Sequence changes in a nanobody against the Arp2/3 complex 41 kDa subunit

The target is the Arp2/3 complex 41 kDa subunit, and the binder is a nanobody.

Target sequence: MSAPKSFHLCDNIGCHCWNVDATKIAYSPCSKEIIVASFDGNKFTTEAKLNEHDARVTGIDWAAQSNRIVSCSEDRNAYVWTQNENGEWVPVLVLLRIDFAATDIKWSPNESKFACASGNKLVAVCRFNEESNWWASDHS

Starting binder, numbered like the target in plain sequence order rather than by an antibody scheme: EVQLVESGGGLVQAGGSLGLSCSASGLKSRKYPMGWYRQAPGKQREFVARILYNGKTNYADTVKGRFTISRDNAKNTVYLQMNSLKPEDTAVYYCSSHDPLGTTYWGQGTLVTVSS

A model of the two together, with the target as the first chain:
């Protein structure tokens, strides 16, 4: 049995998540930036920087089946990130109806919804509306 | 059918300015992000600027302070004002948009040539 391996990505990691096969990680170094890096078993290699939030990113989650990333931030916004046909991560803004900083975000197991926690104990639930072709929030 | 049509390309001297526009039709929502990419000969297409439906903008580091993206949501039109142009800005400029599922739409491109 080999010992656990340790890797240094940055000085401070505020949040992170793996993709479905653990070949890539999305993480934020306690900043407004999200970094996507590949992992080959020996090292991490930065592949993309997702720069859309205006304040510290507080939650990231990666949908296993749809290959989408959601992120939330102290800027009180969420983004859904998708890869286009060129492999680039492109964002759409989802307006959360929250008055306080977002503190965490998670996809539902079937990925039709995501939930975002805020500092005032509210959870915003967003679901994809097929008629409008857009994410819409409901409070729960 | 989605169509993105660019205009405004041309030849300009280094240090000069040029404005591009892109008219969109057929998008299912006015909330789709719109943006600009560019591709120089022999190079990969690269991001230039994006504007979201609430007016929030994002720029590639190589163009920050020189380029300004704006949009007119009523006309489904996005604009790129390019100032202080350099020979390195020479490229075909593509208008783009994408839906929430990641489908990306591209214009045909407009050539910008910056001469020294």
């Amino acid at each position: 049995m080999s010992a656990p391996k340790s890797f240094h990505l940055c000085d401070n990691i505020g949040c992170h998540c793996w993709n479905v096969d653990a070949t890539k990680i999305a993480y934020s170094p306690c900043s407004k930036e999200i970094i996507v890096a590949s992992f080959d078993g020996n090292k991490f290699t930065t592949e993309a920087k997702l720069n859309e939030h205006d304040a510290r990113v507080t939650g990231i989650d990666w949908a296993a089946q749809s290959n989408r990333i959601v992120s939330c931030s102290e800027d009180r916004n969420a983004y859904v990130w998708t890869q286009n046909e060129n492999g680039e991560w492109v964002p759409v803004l989802v307006l959360l109806r929250i008055d306080f900083a977002a503190t965490d975000i998670k996809w539902s197991p079937n990925e039709s919804k995501f939930a975002c926690a805020s500092g005032n104990k509210l959870v915003a639930v967003c679901r994809f509306n097929e008629e409008s072709n857009w994410w819409a929030s409901d409070h729960s | 059918e989605v169509q993105l049509v660019e205009s405004g390309g041309g030849l300009v001297q280094a240090g000069g300015s040029l404005g591009l526009s892109c008219s969109a039709s057929g998008l299912k929502s006015r909330k789709y992000p719109m943006g600009w990419y560019r591709q120089a000969p022999g190079k990969q297409r690269e991001f230039v600027a994006r504007i979201l439906y609430n007016g929030k903008t994002n720029y590639a580091d190589t163009v920050k302070g020189r380029f300004t993206i704006s949009r007119d949501n009523a006309k489904n039109t996005v604009y790129l004002q390019m100032n202080s142009l350099k020979p390195e800005d020479t490229a075909v400029y593509y208008c783009s948009s994408h839906d929430p599922l990641g489908t990306t739409y591209w214009g045909q491109g407009t050539l910008v040539t910056v001469s020294s």

Structures and outcomes alike were computed, not measured: the effect of each sequence change was inferred from how a structure prediction model scored the interface.

The first variant was K56R+G102L, with one substitution in CDR2 and one in CDR3. Predicted binding was sharply reduced, and the starting design remained the running best. In that design, K56 formed salt bridges with the target's E52 and D54 and a hydrogen bond to the backbone of E52, while the backbone of G102 hydrogen-bonded to the target's T82. In the variant, neither new residue was placed with confidence. Arginine keeps lysine's positive charge, so charge alone doesn't explain the fall; the bulk that leucine adds where glycine had no side chain may have mattered more, but the pair can't be separated.

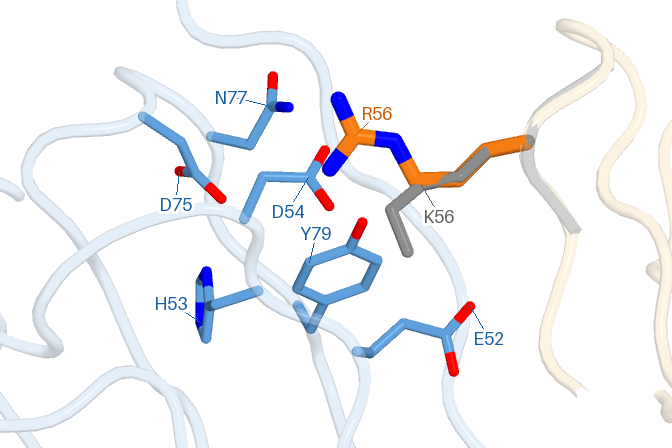
Close-up of K56R laid onto the earlier design's pose, with the old side chain gray, the new one orange and target residues including E52, D54 and Y79 blue. The close-ups each come from a single predicted structure, whose polar contacts are dashed; the discussion ignores those that don't recur across predictions.

Next came Y32K+P33Y, two neighbors in CDR1. Predicted binding was essentially unchanged, so the running best stayed as it was. Y32 had hydrogen-bonded to the target's N133 and packed against its W134; K32 held no lasting contact. P33 had packed on the target's V92, and Y33 kept that contact while adding W134 and a hydrogen bond to the backbone of L93. A plausible reading is that the aromatic ring gained at 33 made up for the one lost at 32.

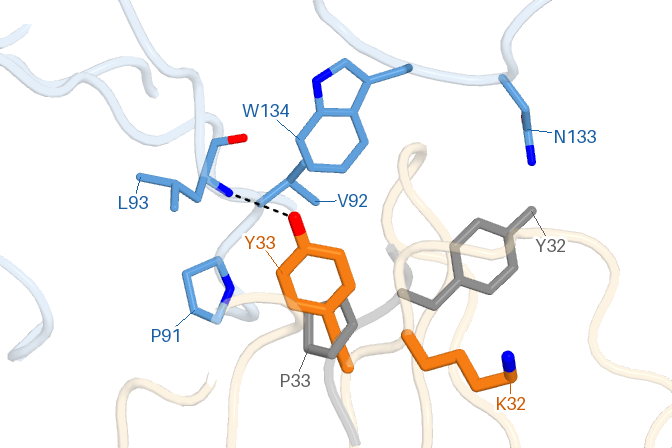
Close-up of Y32K and P33Y beside the target's V92, L93, N133 and W134.

The variant Y53F+H98Y paired a CDR2 substitution with one in CDR3. Predicted binding improved, and this variant became the running best. Y53 had packed on the target's L93 and W134; F53 kept both and reached L95 as well. H98 had packed on V90 and hydrogen-bonded to the backbone of P91; Y98 kept both interactions and also packed on P91 and V92. Larger or less polar aromatic side chains probably suit this greasy stretch of the target, though the pair doesn't show which substitution contributed more.

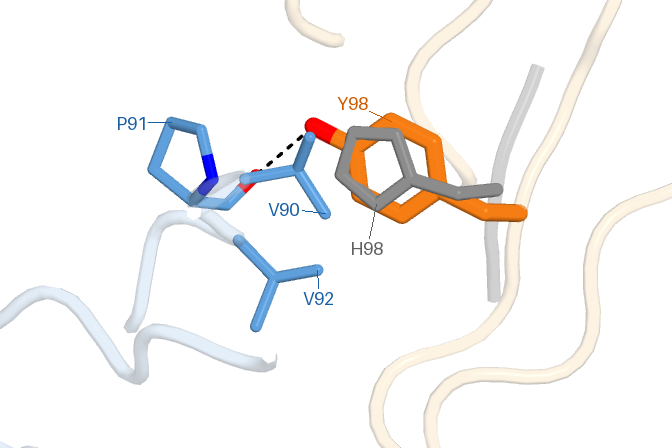
Close-up of H98Y beside the target's V90, P91 and V92.

With F53 and Y98 now in place, F53Y+L101S was tried. Predicted binding was about the same, and the running best was kept. Y53 packed on the same three target residues as F53: L93, L95 and W134. In CDR3, L101 had packed on the target's F128, whereas S101 made only slight contact with T82. D99 of the binder also lost its hydrogen bond to the target's N133. The model seemed to tolerate the loss of leucine's greasy contact, at least in this pairing.

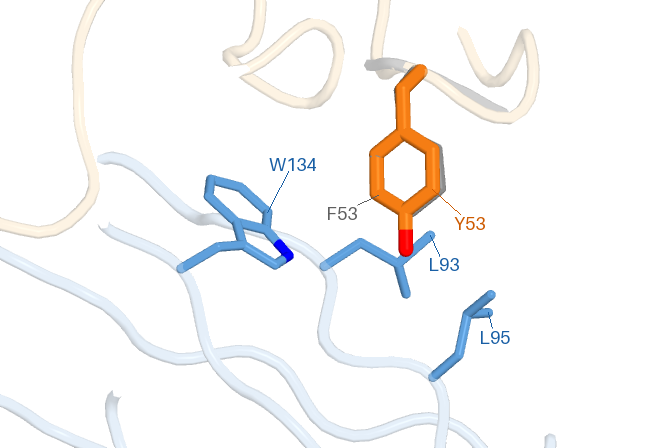
Close-up of F53Y beside the target's L93, L95 and W134.

Position 53 changed again in F53L+T104V. This time predicted binding was reduced, and the running best stood. L53 kept no stable contact with the target, where F53 had packed on L93, L95 and W134. At the edge of CDR3, T104 had lightly touched the target's N84 and E85, and V104 touched only N84. The binder's W106 also lost its hydrogen bond to E85. Leucine is greasy but has no aromatic ring, which may be why it failed to replace phenylalanine against W134.

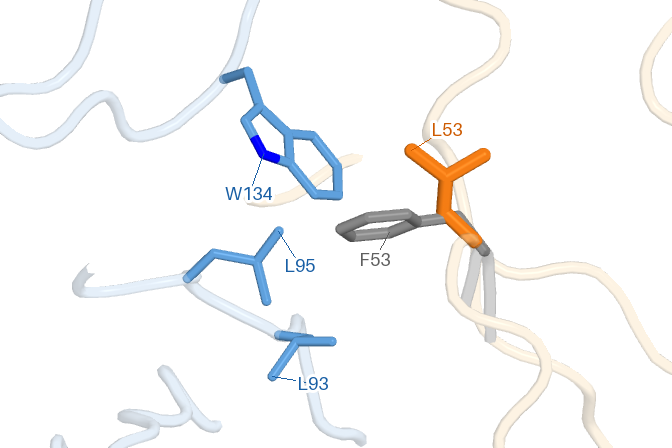
Close-up of F53L beside the target's L93, L95 and W134.

Two adjacent CDR3 residues were replaced in D99L+P100N. Predicted binding fell sharply, leaving the running best in place. D99 had hydrogen-bonded to the target's N133, and P100 had packed on V92, F128, N133 and W134. The model placed neither replacement confidently. Leucine can't make the hydrogen bond that aspartate's side chain made, and asparagine puts a polar group where proline had faced a largely hydrophobic patch; either could have contributed.

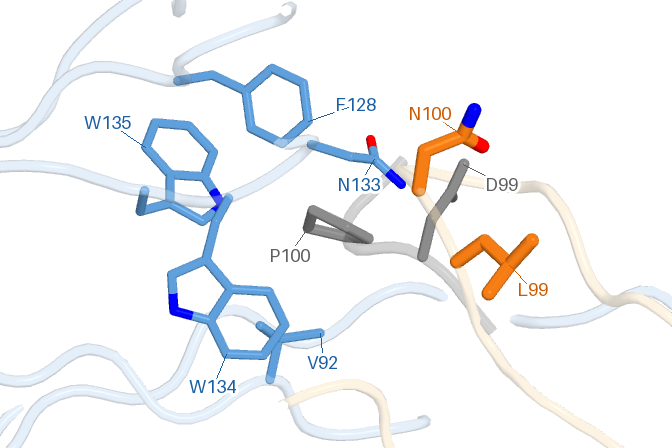
Close-up of D99L and P100N beside the target's V92, F128, N133 and W134.

N58Y+Y98T joined a CDR2 substitution to one in CDR3. The result was a large drop in predicted binding, and the running best did not change. N58 had made only light contact with the target's N51 and E52, while Y98 had packed on V90, P91 and V92 and hydrogen-bonded to the backbone of P91. Neither new side chain had a reliable position. Threonine is much smaller than tyrosine and has no ring, so the loss at 98 is a likely factor, though N58Y may have added to it.

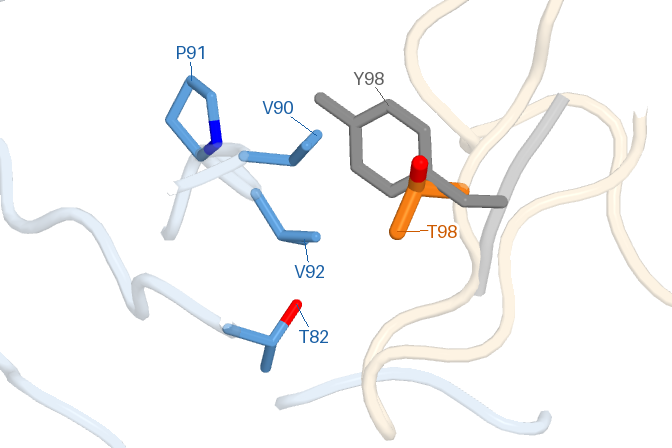
Close-up of Y98T beside the target's T82, V90, P91 and V92.

Y32H+P100I touched CDR1 and CDR3 together. Predicted binding was reduced, and the running best was retained. Y32 had hydrogen-bonded to the target's N133 and packed on W134, but H32 only grazed W134. I100 still packed on F128 and W134, without the V92 and N133 contacts of P100. L101 lost F128 too, while K56 regained a salt bridge with E52. The smaller, more polar ring of histidine may have been a poorer partner for W134.

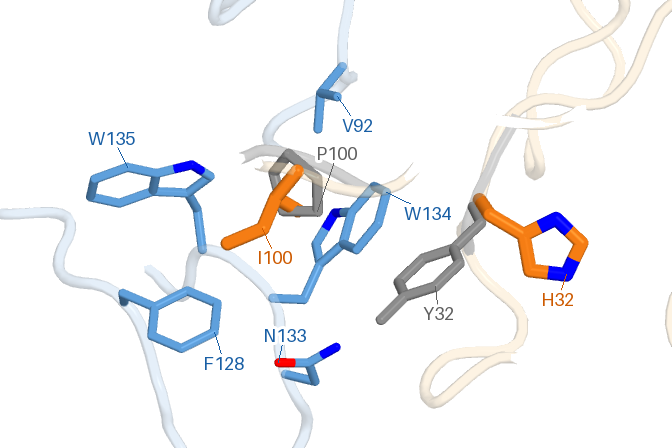
Close-up of Y32H and P100I beside the target's V92, F128, N133 and W134.

The next variant, K31F+Y98S, again paired CDR1 with CDR3. Predicted binding was sharply reduced; the running best carried on. K31 had packed on the target's W134, and Y98 had made its contacts with V90, P91 and V92. Neither F31 nor S98 was confidently positioned. Serine is small and polar, so it can't supply the broad aromatic surface that tyrosine gave this strand, but the part played by K31F is unclear.

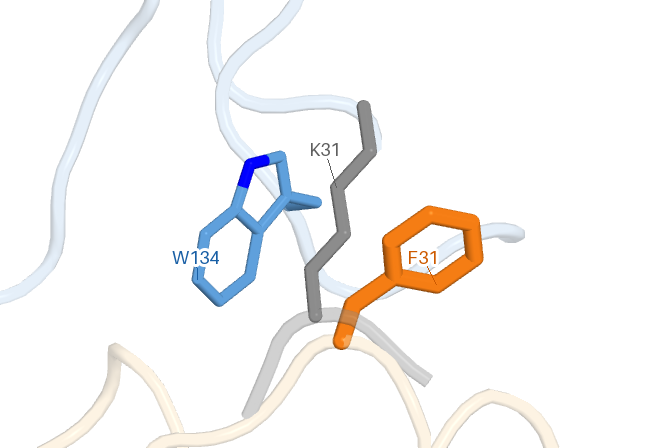
Close-up of K31F laid onto the earlier design's pose beside the target's W134.

F53I+T104D returned to two positions seen before. Predicted binding dropped by a large margin, and the running best was unaltered. F53 had packed on the target's L93, L95 and W134, and T104 had lightly touched N84 and E85. The model was unsure where either replacement sat. Isoleucine removes the aromatic ring, and aspartate brings a negative charge near the target's own negative E85, so both substitutions are reasonable suspects.

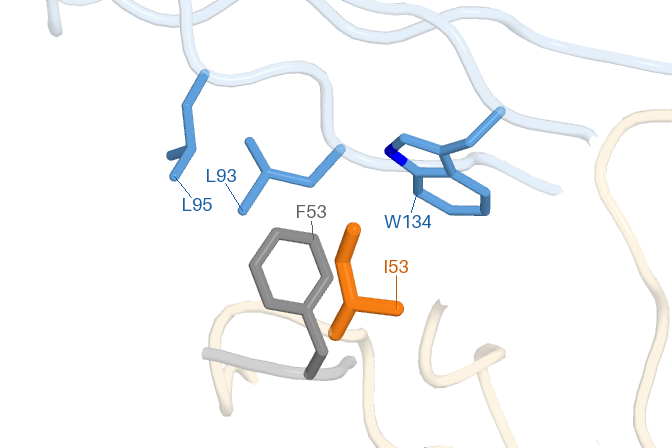
Close-up of F53I laid onto the earlier design's pose beside the target's L93, L95 and W134.

In R50Y+L101P, a CDR2 arginine and a CDR3 leucine were replaced. Predicted binding was greatly reduced, and the running best remained. R50 had formed a salt bridge with the target's E52 and packed on P91; L101 had packed on F128. Neither new residue settled into a dependable position. Tyrosine carries no positive charge to pair with E52, which probably counted against it, although proline at 101 could also have disturbed the loop.

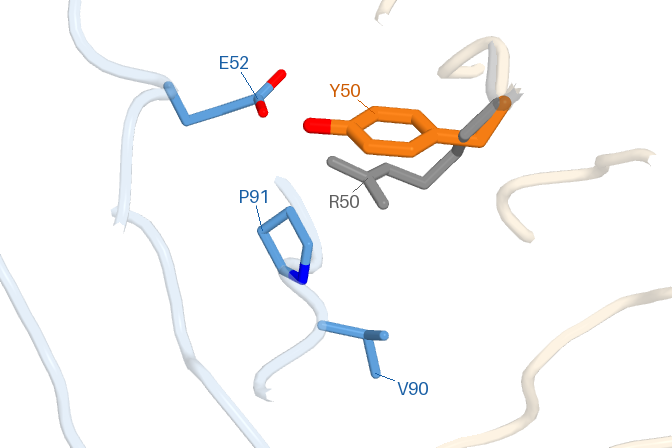
Close-up of R50Y laid onto the earlier design's pose beside the target's E52, V90 and P91.

K31F came back with a different partner in K31F+G102T. Predicted binding was again sharply reduced, and the running best held. Here F31 was placed, packing on the target's W134 and also on L95. G102 had only brushed T82, and T102 had no steady contact. Elsewhere, Y98 lost its packing on P91 and its hydrogen bond to that residue's backbone, turning to T82 and N84 instead. The extra contact at 31 therefore didn't rescue the design, and the displaced Y98 may be part of the cost.

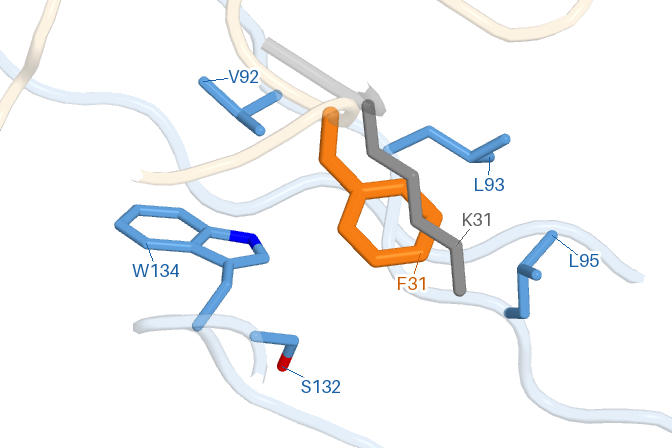
Close-up of K31F beside the target's V92, L93, L95, S132 and W134.

K31V+T104L changed the same CDR1 position along with the edge of CDR3. Predicted binding was reduced, so the running best was kept. V31 still packed on the target's W134, and L104 packed on N84 more firmly than T104 had. But P33 lost its contact with V92, and F53 lost L93 and L95. Both substitutions swapped polar side chains for greasy ones; their direct contacts looked sound, and the contacts don't say why the neighbors shifted.

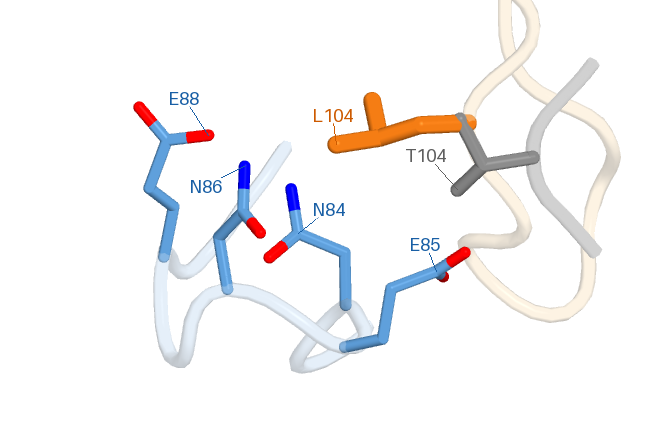
Close-up of T104L beside the target's N84, E85, N86 and E88.

N58K+L101A combined substitutions in CDR2 and CDR3. Predicted binding improved, and this variant became the running best. K58 touched the target's N51 and E52 as lightly as N58 had. A101 gave up L101's packing on F128 for slight contact with R68, T82 and Q83. K56 regained its salt bridge with E52, while Y37 lost its contacts with E88 and R50 lost its packing on P91. A second positive charge near the acidic E52 may have helped, but the contacts alone don't account for the gain.

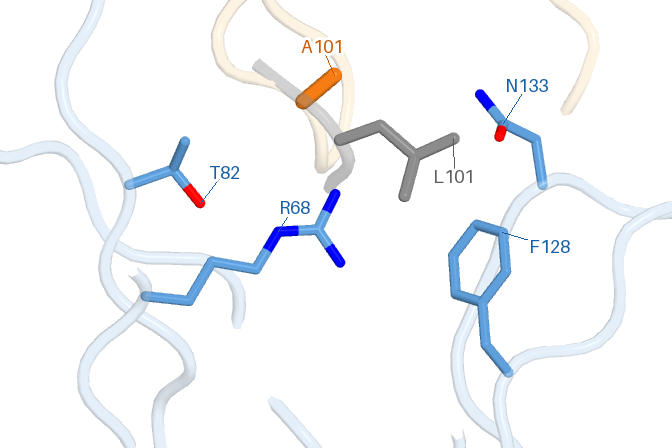
Close-up of L101A beside the target's R68, T82, F128 and N133.

From that new background, R50Y+A101V was tried. Predicted binding was sharply reduced, and the running best stood. R50 had held a salt bridge with the target's E52, and A101 had lightly touched R68, T82 and Q83. Neither Y50 nor V101 was placed with confidence. R50Y had now accompanied a steep fall with two different partners, which fits a need for positive charge opposite E52.

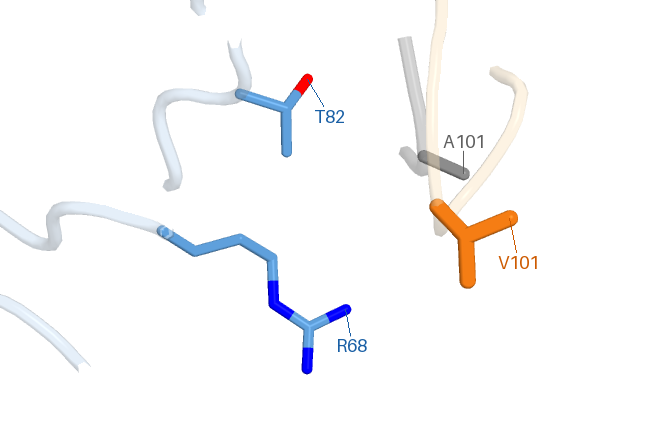
Close-up of A101V beside the target's R68 and T82.

The overall best is therefore the starting design with Y53F, H98Y, N58K and L101A, and its predicted binding is better than the start's.

Final binder: EVQLVESGGGLVQAGGSLGLSCSASGLKSRKYPMGWYRQAPGKQREFVARILFNGKTKYADTVKGRFTISRDNAKNTVYLQMNSLKPEDTAVYYCSSYDPAGTTYWGQGTLVTVSS

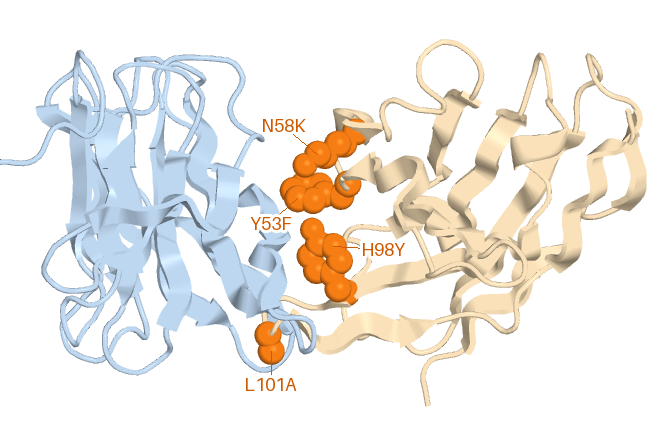
The whole final complex, with the target pale blue, the binder pale orange and the side chains that differ from the start shown as orange spheres.

What does this target want from a binder? Every variant carried two substitutions, so these lessons are what the predictions favor, not settled rules. Opposite the target's acidic E52 and D54, they favor positive charge: R50 and K56 form salt bridges there, and K58 arrived with an improvement. Tyrosine at 50 is best avoided.

Along the target's hydrophobic stretch from V90 to L95, they favor aromatic side chains. Position 53 accepted phenylalanine or tyrosine, while leucine and isoleucine came with losses. Position 98 did best as tyrosine; threonine and serine both accompanied steep falls.

Around F128, N133 and W134, P100 is worth keeping, since asparagine and isoleucine each appeared in weaker variants. D99 was changed only once, alongside P100, so its own value is uncertain. Y32 supplies useful contacts, but its loss was tolerated when P33 became tyrosine. K31 is safest as lysine: phenylalanine and valine kept their contact with W134 when they were confidently placed, yet predicted binding still fell.

In the rest of CDR3, G102 is best left alone, as leucine and threonine both came with sharp drops. Position 101 seems not to need a large greasy side chain, since serine was tolerated and alanine came with a gain; proline and valine were tested only beside R50Y, so their effects remain open. T104 is also best kept, because valine, leucine and aspartate all appeared in weaker variants, though never alone. More contact at one position was no guarantee of a better prediction.